Biochemist: The target is a bacterial sulfurtransferase of the TusA family: MTIHADHDIDITGEVCPMTFVRTKLRLERMQPGQVLRVRLKGDEPLRNVPRAARDEGHVILGIEPLDDIHIVLIRRK

The starting binder is a nanobody, numbered sequentially along its chain: QVQLQESGGGLVQPGGSLRLSCAASGGISSSDSMSWVRQAPGEGREWVSSIFLGIDETFYADSVKGRFTIARDNVKNTLYLLMDSLKSDDTAVYYCAKVSPSGSSPSRLHWGQGTQVTVSS

Here is the predicted structure of the unmutated complex.
Amino acid sequence: MTIHADHDIDITGEVCPMTFVRTKLRLERMQPGQVLRVRLKGDEPLRNVPRAARDEGHVILGIEPLDDIHIVLIRRK
Amino acid sequence: QVQLQESGGGLVQPGGSLRLSCAASGGISSSDSMSWVRQAPGEGREWVSSIFLGIDETFYADSVKGRFTIARDNVKNTLYLLMDSLKSDDTAVYYCAKVSPSGSSPSRLHWGQGTQVTVSS
């Protein structure tokens, strides 16, 4: 079953550190429990974004490979 | 070219256990990330678990957290999914995926052919 996302961001055009910064800022504007779907591309964001979000207390609901990008689903703490 | 071959699927009763294996013919690098993804009949693919080998980080879907364990064996170039407390909802074809860094190019995504897990009450 597909997880419903309340908000979306596309950071496929971003480079470190803006990949995580944009994700963090978006999460901070959401209500607790809401789900953010993040589209990202490249090895560094793939390794850093899920780990950094979890380190800040958010829940990683999915890390889905899709061709040359990944979809990361994050539930705001 | 990298070949991924899953094995270890089968028919099991609810509450049972299975260990899936994913053999990587091209090897497993500390720079790789590897994942298990499953697909039930008539459904889209569902992410199950990922491991980021270089930083030794693991992630699990909420539906499997506490019941499934992703692990690897570097000597055998094999990724495992240890499944405990299986439920009928876990019935699916389980696929292994590997993403290898490419530097300035998109990372290469490789999929296995899948192994069937059936949990029947």

Where does it sit?

Structural biologist: All structures here are predicted, and the outcomes are computed from their interfaces rather than measured. The nanobody covers a helix and neighbouring strands. Its CDR2 residues Phe52, Glu57 and Phe59 meet the helix, which carries target Arg47, Arg51 and Arg54. Framework Trp47 lies along the target strand at Leu61 to Ile63, and CDR3 reaches target Asp43, Pro65 and His70.

Biochemist: What does Ser102→Gly in CDR3 do in the first round?

Structural biologist: It is predicted to be neutral. The backbone hydrogen bond to target Asp43 fades to a glancing contact, while binder Ile55 settles against target Arg47. That bond seems dispensable, but with nothing gained overall, Ser102 stays.

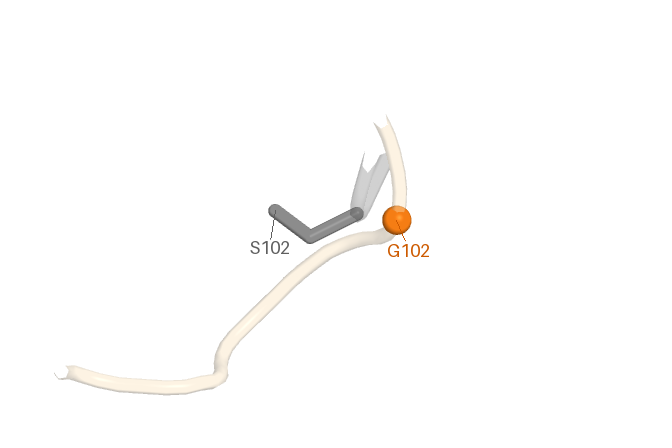
Ser102→Gly is shown with the old residue in gray and the new in orange; target residues, blue in other close-ups, are too distant to appear. Each close-up shows one of several predicted models, with close polar atoms joined by dashes; the text follows the consensus of the predictions, so the two can differ.

Biochemist: And Gly54→Phe in CDR2?

Structural biologist: A large predicted loss. Gly54 has no lasting contact with the target, and the variant cannot be placed reliably, so contacts don't explain it. The loop may need glycine's small size or backbone freedom.

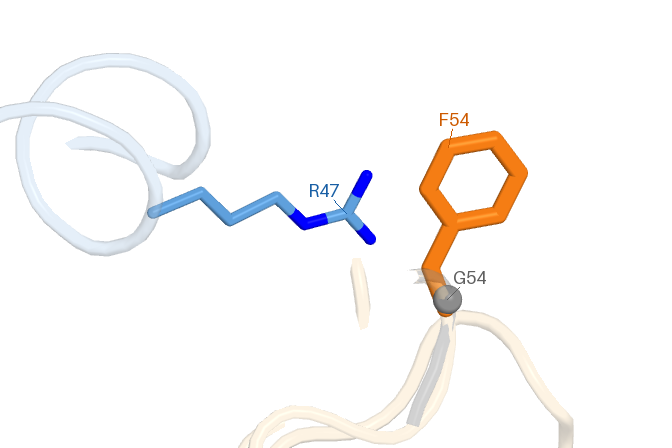
Gly54→Phe is shown with target Arg47.

Biochemist: How does Phe59→Arg, also in CDR2, fare?

Structural biologist: It is far less likely to bind, by the model. Phe59 bridges helix and strand, touching target Pro50, Arg51, Arg54, Ile60 and Ile63. With arginine, no convincing complex emerges, plausibly because ring packing is lost and a positive charge arrives beside two target arginines.

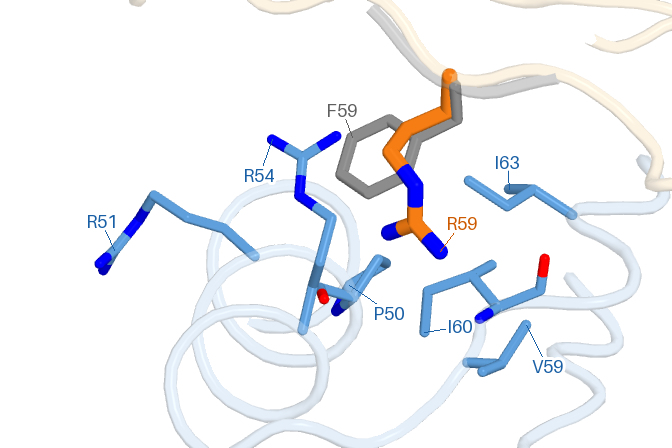
Phe59→Arg is overlaid on the earlier pose, with target Pro50, Arg51, Arg54, Ile60 and Ile63.

Biochemist: What about Phe52→Tyr in the same loop?

Structural biologist: That is predicted to be strongly deleterious. Phe52 rests against target Leu46, Arg47 and Ile63, whereas the variant's placement is uncertain. Tyrosine adds only a hydroxyl, which may be costly to bury among largely nonpolar groups.

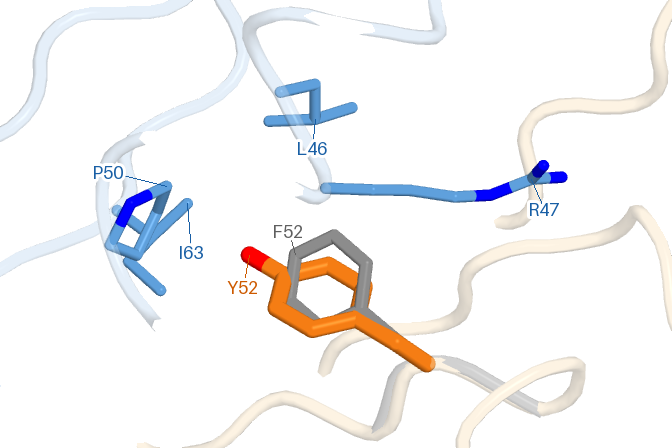
Phe52→Tyr is overlaid on the earlier pose, with target Leu46, Arg47, Pro50 and Ile63.

Biochemist: And Phe52→Trp?

Structural biologist: Another large predicted loss, with no dependable arrangement of the two proteins. The double ring is probably too big for the space phenylalanine fills by target Leu46 and Ile63.

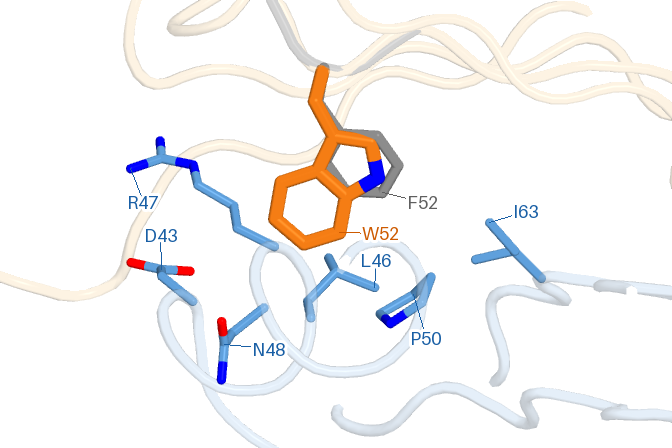
Phe52→Trp is overlaid on the earlier pose, with target residues including Leu46, Arg47 and Ile63.

Biochemist: What comes of Ser107→Tyr in CDR3?

Structural biologist: The model makes it less likely to bind. Ser107 hydrogen-bonds to target Asp43, and the tyrosine variant has no well-defined position. Both residues carry a hydroxyl, but the ring may hold it too far out to make that bond.

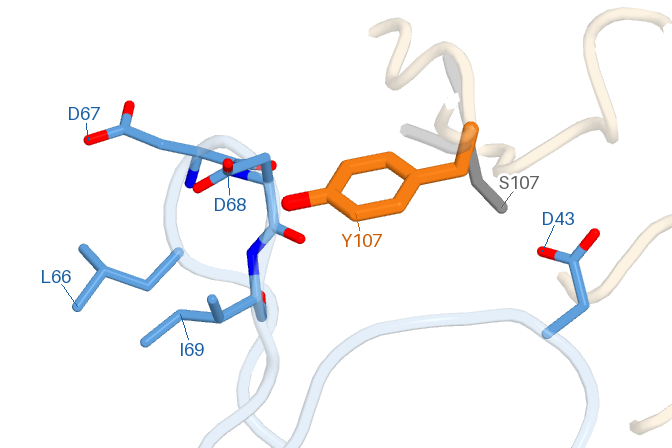
Ser107→Tyr is overlaid on the earlier pose, with target Asp43 and Leu66 through Ile69.

Biochemist: Back in CDR2, what does Glu57→Leu do?

Structural biologist: It is predicted to be deleterious. Glu57 lies against target Arg51 and forms a salt bridge with target Arg54. With leucine the complex becomes uncertain, presumably because a hydrocarbon cannot pair with that positive patch.

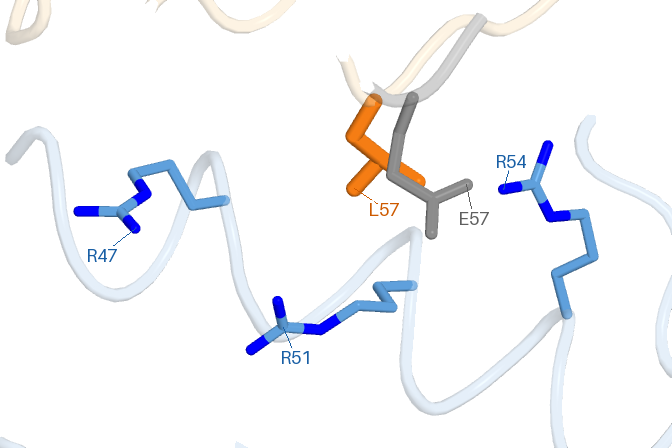
Glu57→Leu is shown with target Arg47, Arg51 and Arg54.

Biochemist: And Phe52→Thr?

Structural biologist: The predicted loss is large, and the model settles on no trustworthy complex. Short, polar threonine probably cannot cover target Leu46, Arg47 and Ile63 as the ring does. Smaller does no more good here than larger.

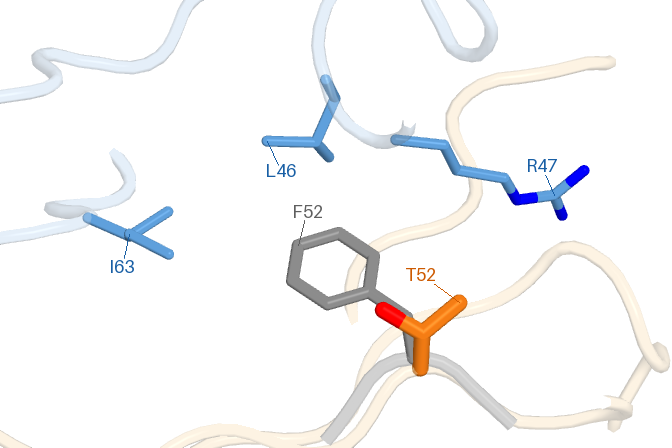
Phe52→Thr is overlaid on the earlier pose, with target Leu46, Arg47 and Ile63.

Biochemist: How about Phe59→Leu?

Structural biologist: Much less likely to bind, by the model, and again without a reliable placement. Leucine is nonpolar too, so hydrophobicity alone seems insufficient; spanning target Pro50 and Ile63 may take a broad, flat ring. The starting nanobody remains the best design so far.

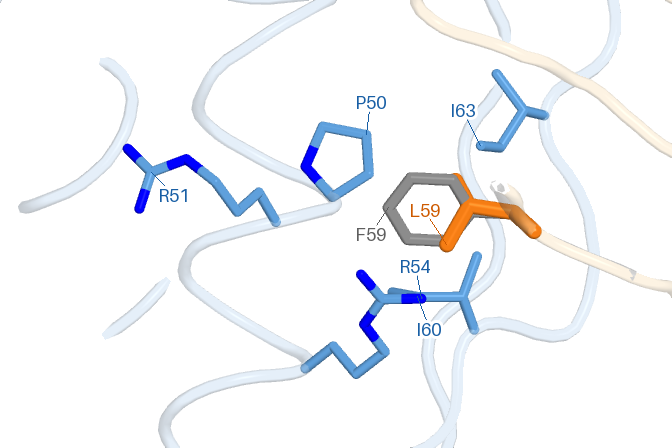
Phe59→Leu is overlaid on the earlier pose, with target Pro50, Arg51, Arg54, Ile60 and Ile63.

Biochemist: What happens with Ser31→Gly in CDR1?

Structural biologist: It is predicted to be beneficial, and becomes the best design so far. Both residues hydrogen-bond to target Arg47 through the backbone, so the contacts leave the gain unexplained. Glycine might let the loop adopt that shape more easily.

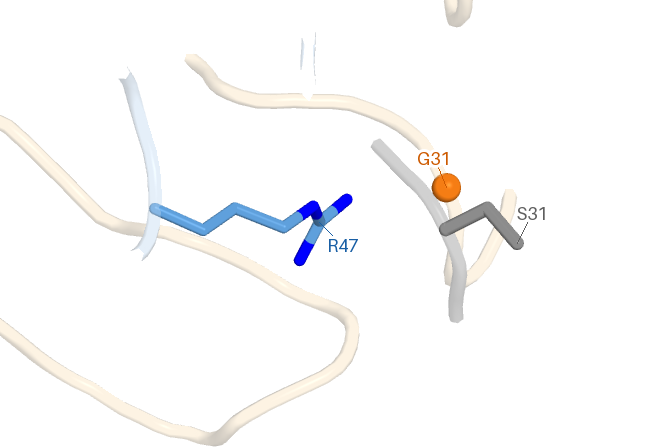
Ser31→Gly is shown with target Arg47.

Biochemist: With Gly31 in place, what does Ile55→Leu in CDR2 do?

Structural biologist: The prediction is essentially unchanged, so Ile55 stays. Isoleucine only grazes target Arg47 and leucine makes no consistent contact, suggesting that little is at stake in this swap.

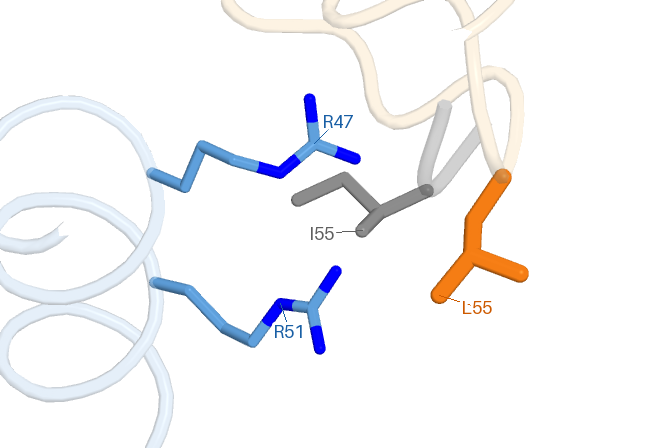
Ile55→Leu is shown with target Arg47 and Arg51.

Biochemist: And Val99→Tyr in CDR3?

Structural biologist: This round brings a large predicted gain, and Tyr99 joins Gly31 in the best design so far. Valine touches only target His70, while tyrosine also reaches target Leu46, probably filling space between strand and helix. The loop's other contacts shift too, and may contribute. Binder Pro101 now rests on target Asp43, binder Ser102 loses its backbone hydrogen bond to that residue, and binder Arg108 moves its salt bridge from target Asp43 to Asp68.

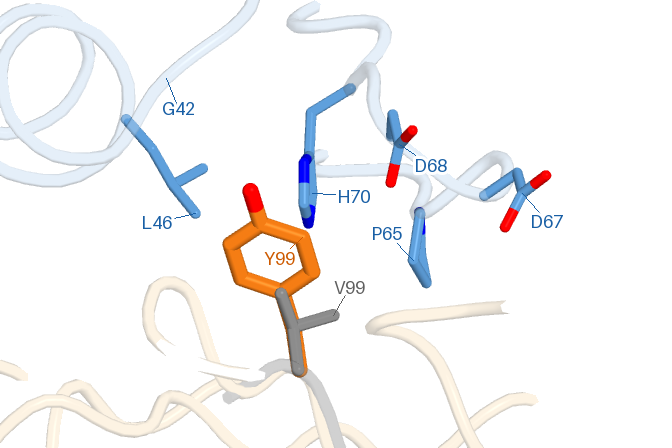
Val99→Tyr is shown with target residues including Leu46, Pro65, Asp68 and His70.

Biochemist: On that background, how does Glu57→Ala in CDR2 fare?

Structural biologist: It is predicted to be strongly deleterious. Alanine just brushes target Arg54, giving up the salt bridge and the contact with target Arg51. Binder Ile55 picks up packing on that arginine without making up the difference. Together with the leucine result, this suggests that the negative charge matters.

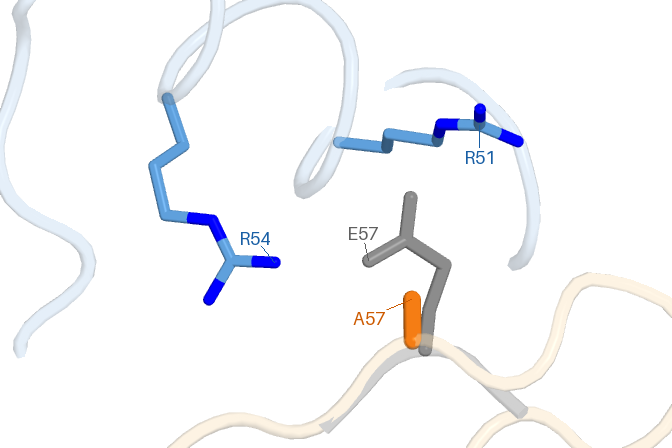
Glu57→Ala is shown with target Arg51 and Arg54.

Biochemist: What does Phe52→Tyr do now that Gly31 and Tyr99 are present?

Structural biologist: It remains a large predicted loss, though this time the complex can be read. Tyrosine keeps the contacts with target Leu46, Arg47 and Ile63 and adds a hydrogen bond to the Leu46 backbone. An extra bond need not help: this one may not repay the cost of stripping water from the hydroxyl and making room for it.

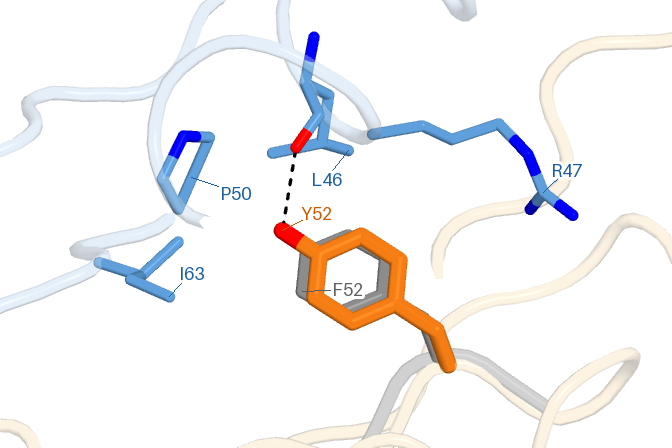
Phe52→Tyr is shown with target Leu46, Arg47, Pro50 and Ile63.

Biochemist: What about Leu109→Tyr in CDR3?

Structural biologist: By the model, binding becomes far less likely. Leucine lies along target Pro65, Leu66 and Asp67; tyrosine keeps only Pro65 and adds target His70. Binder Trp47 gains contact with target Glu64 but loses its hydrogen bond to the target's Ile63 backbone, and binder Arg108 loses its salt bridge to target Asp68. The bulkier ring seems to disturb the wider fit, and Leu109 stays.

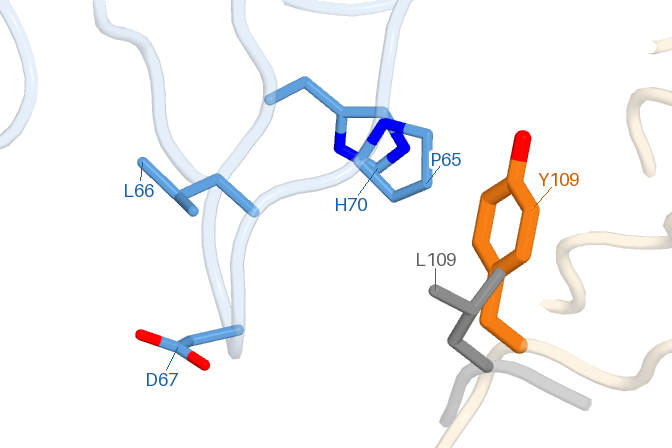
Leu109→Tyr is shown with target Pro65, Leu66, Asp67 and His70.

Biochemist: And its neighbour, Arg108→Lys?

Structural biologist: That mutation is predicted to be neutral, so Arg108 is retained. Lysine finds no steady partner in place of the salt bridge to target Asp68, which suggests the bridge contributes little.

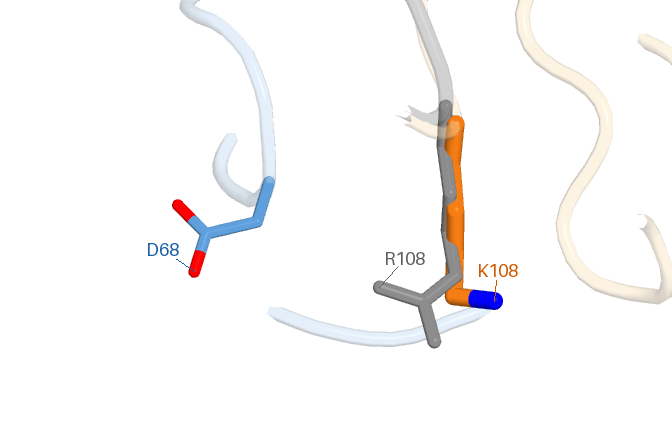
Arg108→Lys is shown with target Asp68.

Biochemist: Which design is best overall?

Structural biologist: The one carrying Ser31→Gly and Val99→Tyr. By the model it is far more likely to bind than the start, with moderate confidence in its interface. Its sequence is: QVQLQESGGGLVQPGGSLRLSCAASGGISSGDSMSWVRQAPGEGREWVSSIFLGIDETFYADSVKGRFTIARDNVKNTLYLLMDSLKSDDTAVYYCAKYSPSGSSPSRLHWGQGTQVTVSS

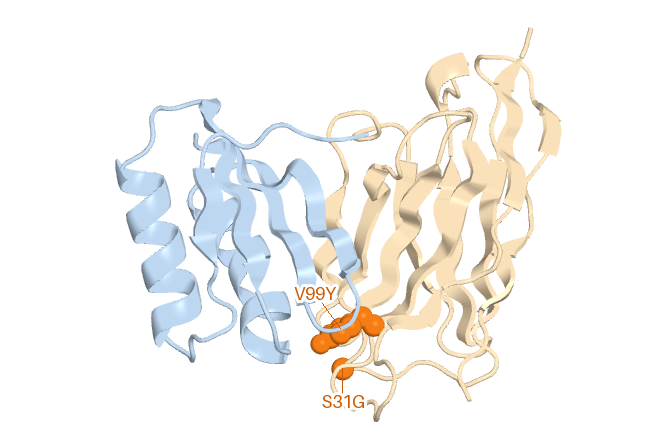
The final complex shows the target in pale blue and the binder in pale orange, with orange spheres marking Ser31→Gly and Val99→Tyr.

Biochemist: So what does this target want from a binder?

Structural biologist: The predictions favor closely fitted aromatic rings beside a charge pair. That means phenylalanine at binder positions 52 and 59, Tyr99 reaching target Leu46 and His70, and acidic Glu57 facing target Arg54. They also favor binder Leu109 against target Pro65, and glycine at binder position 31. Framework Trp47, Trp111 and Asp62 contact target Ile63, Pro65 and Arg75 respectively, though no round tests them.

Binder positions 55, 102 and 108 tolerate the modest changes tried. The predictions argue against removing the charge at 57, placing bulky rings at 54, 107 or 109, and replacing either phenylalanine, even by adding a single hydroxyl at 52.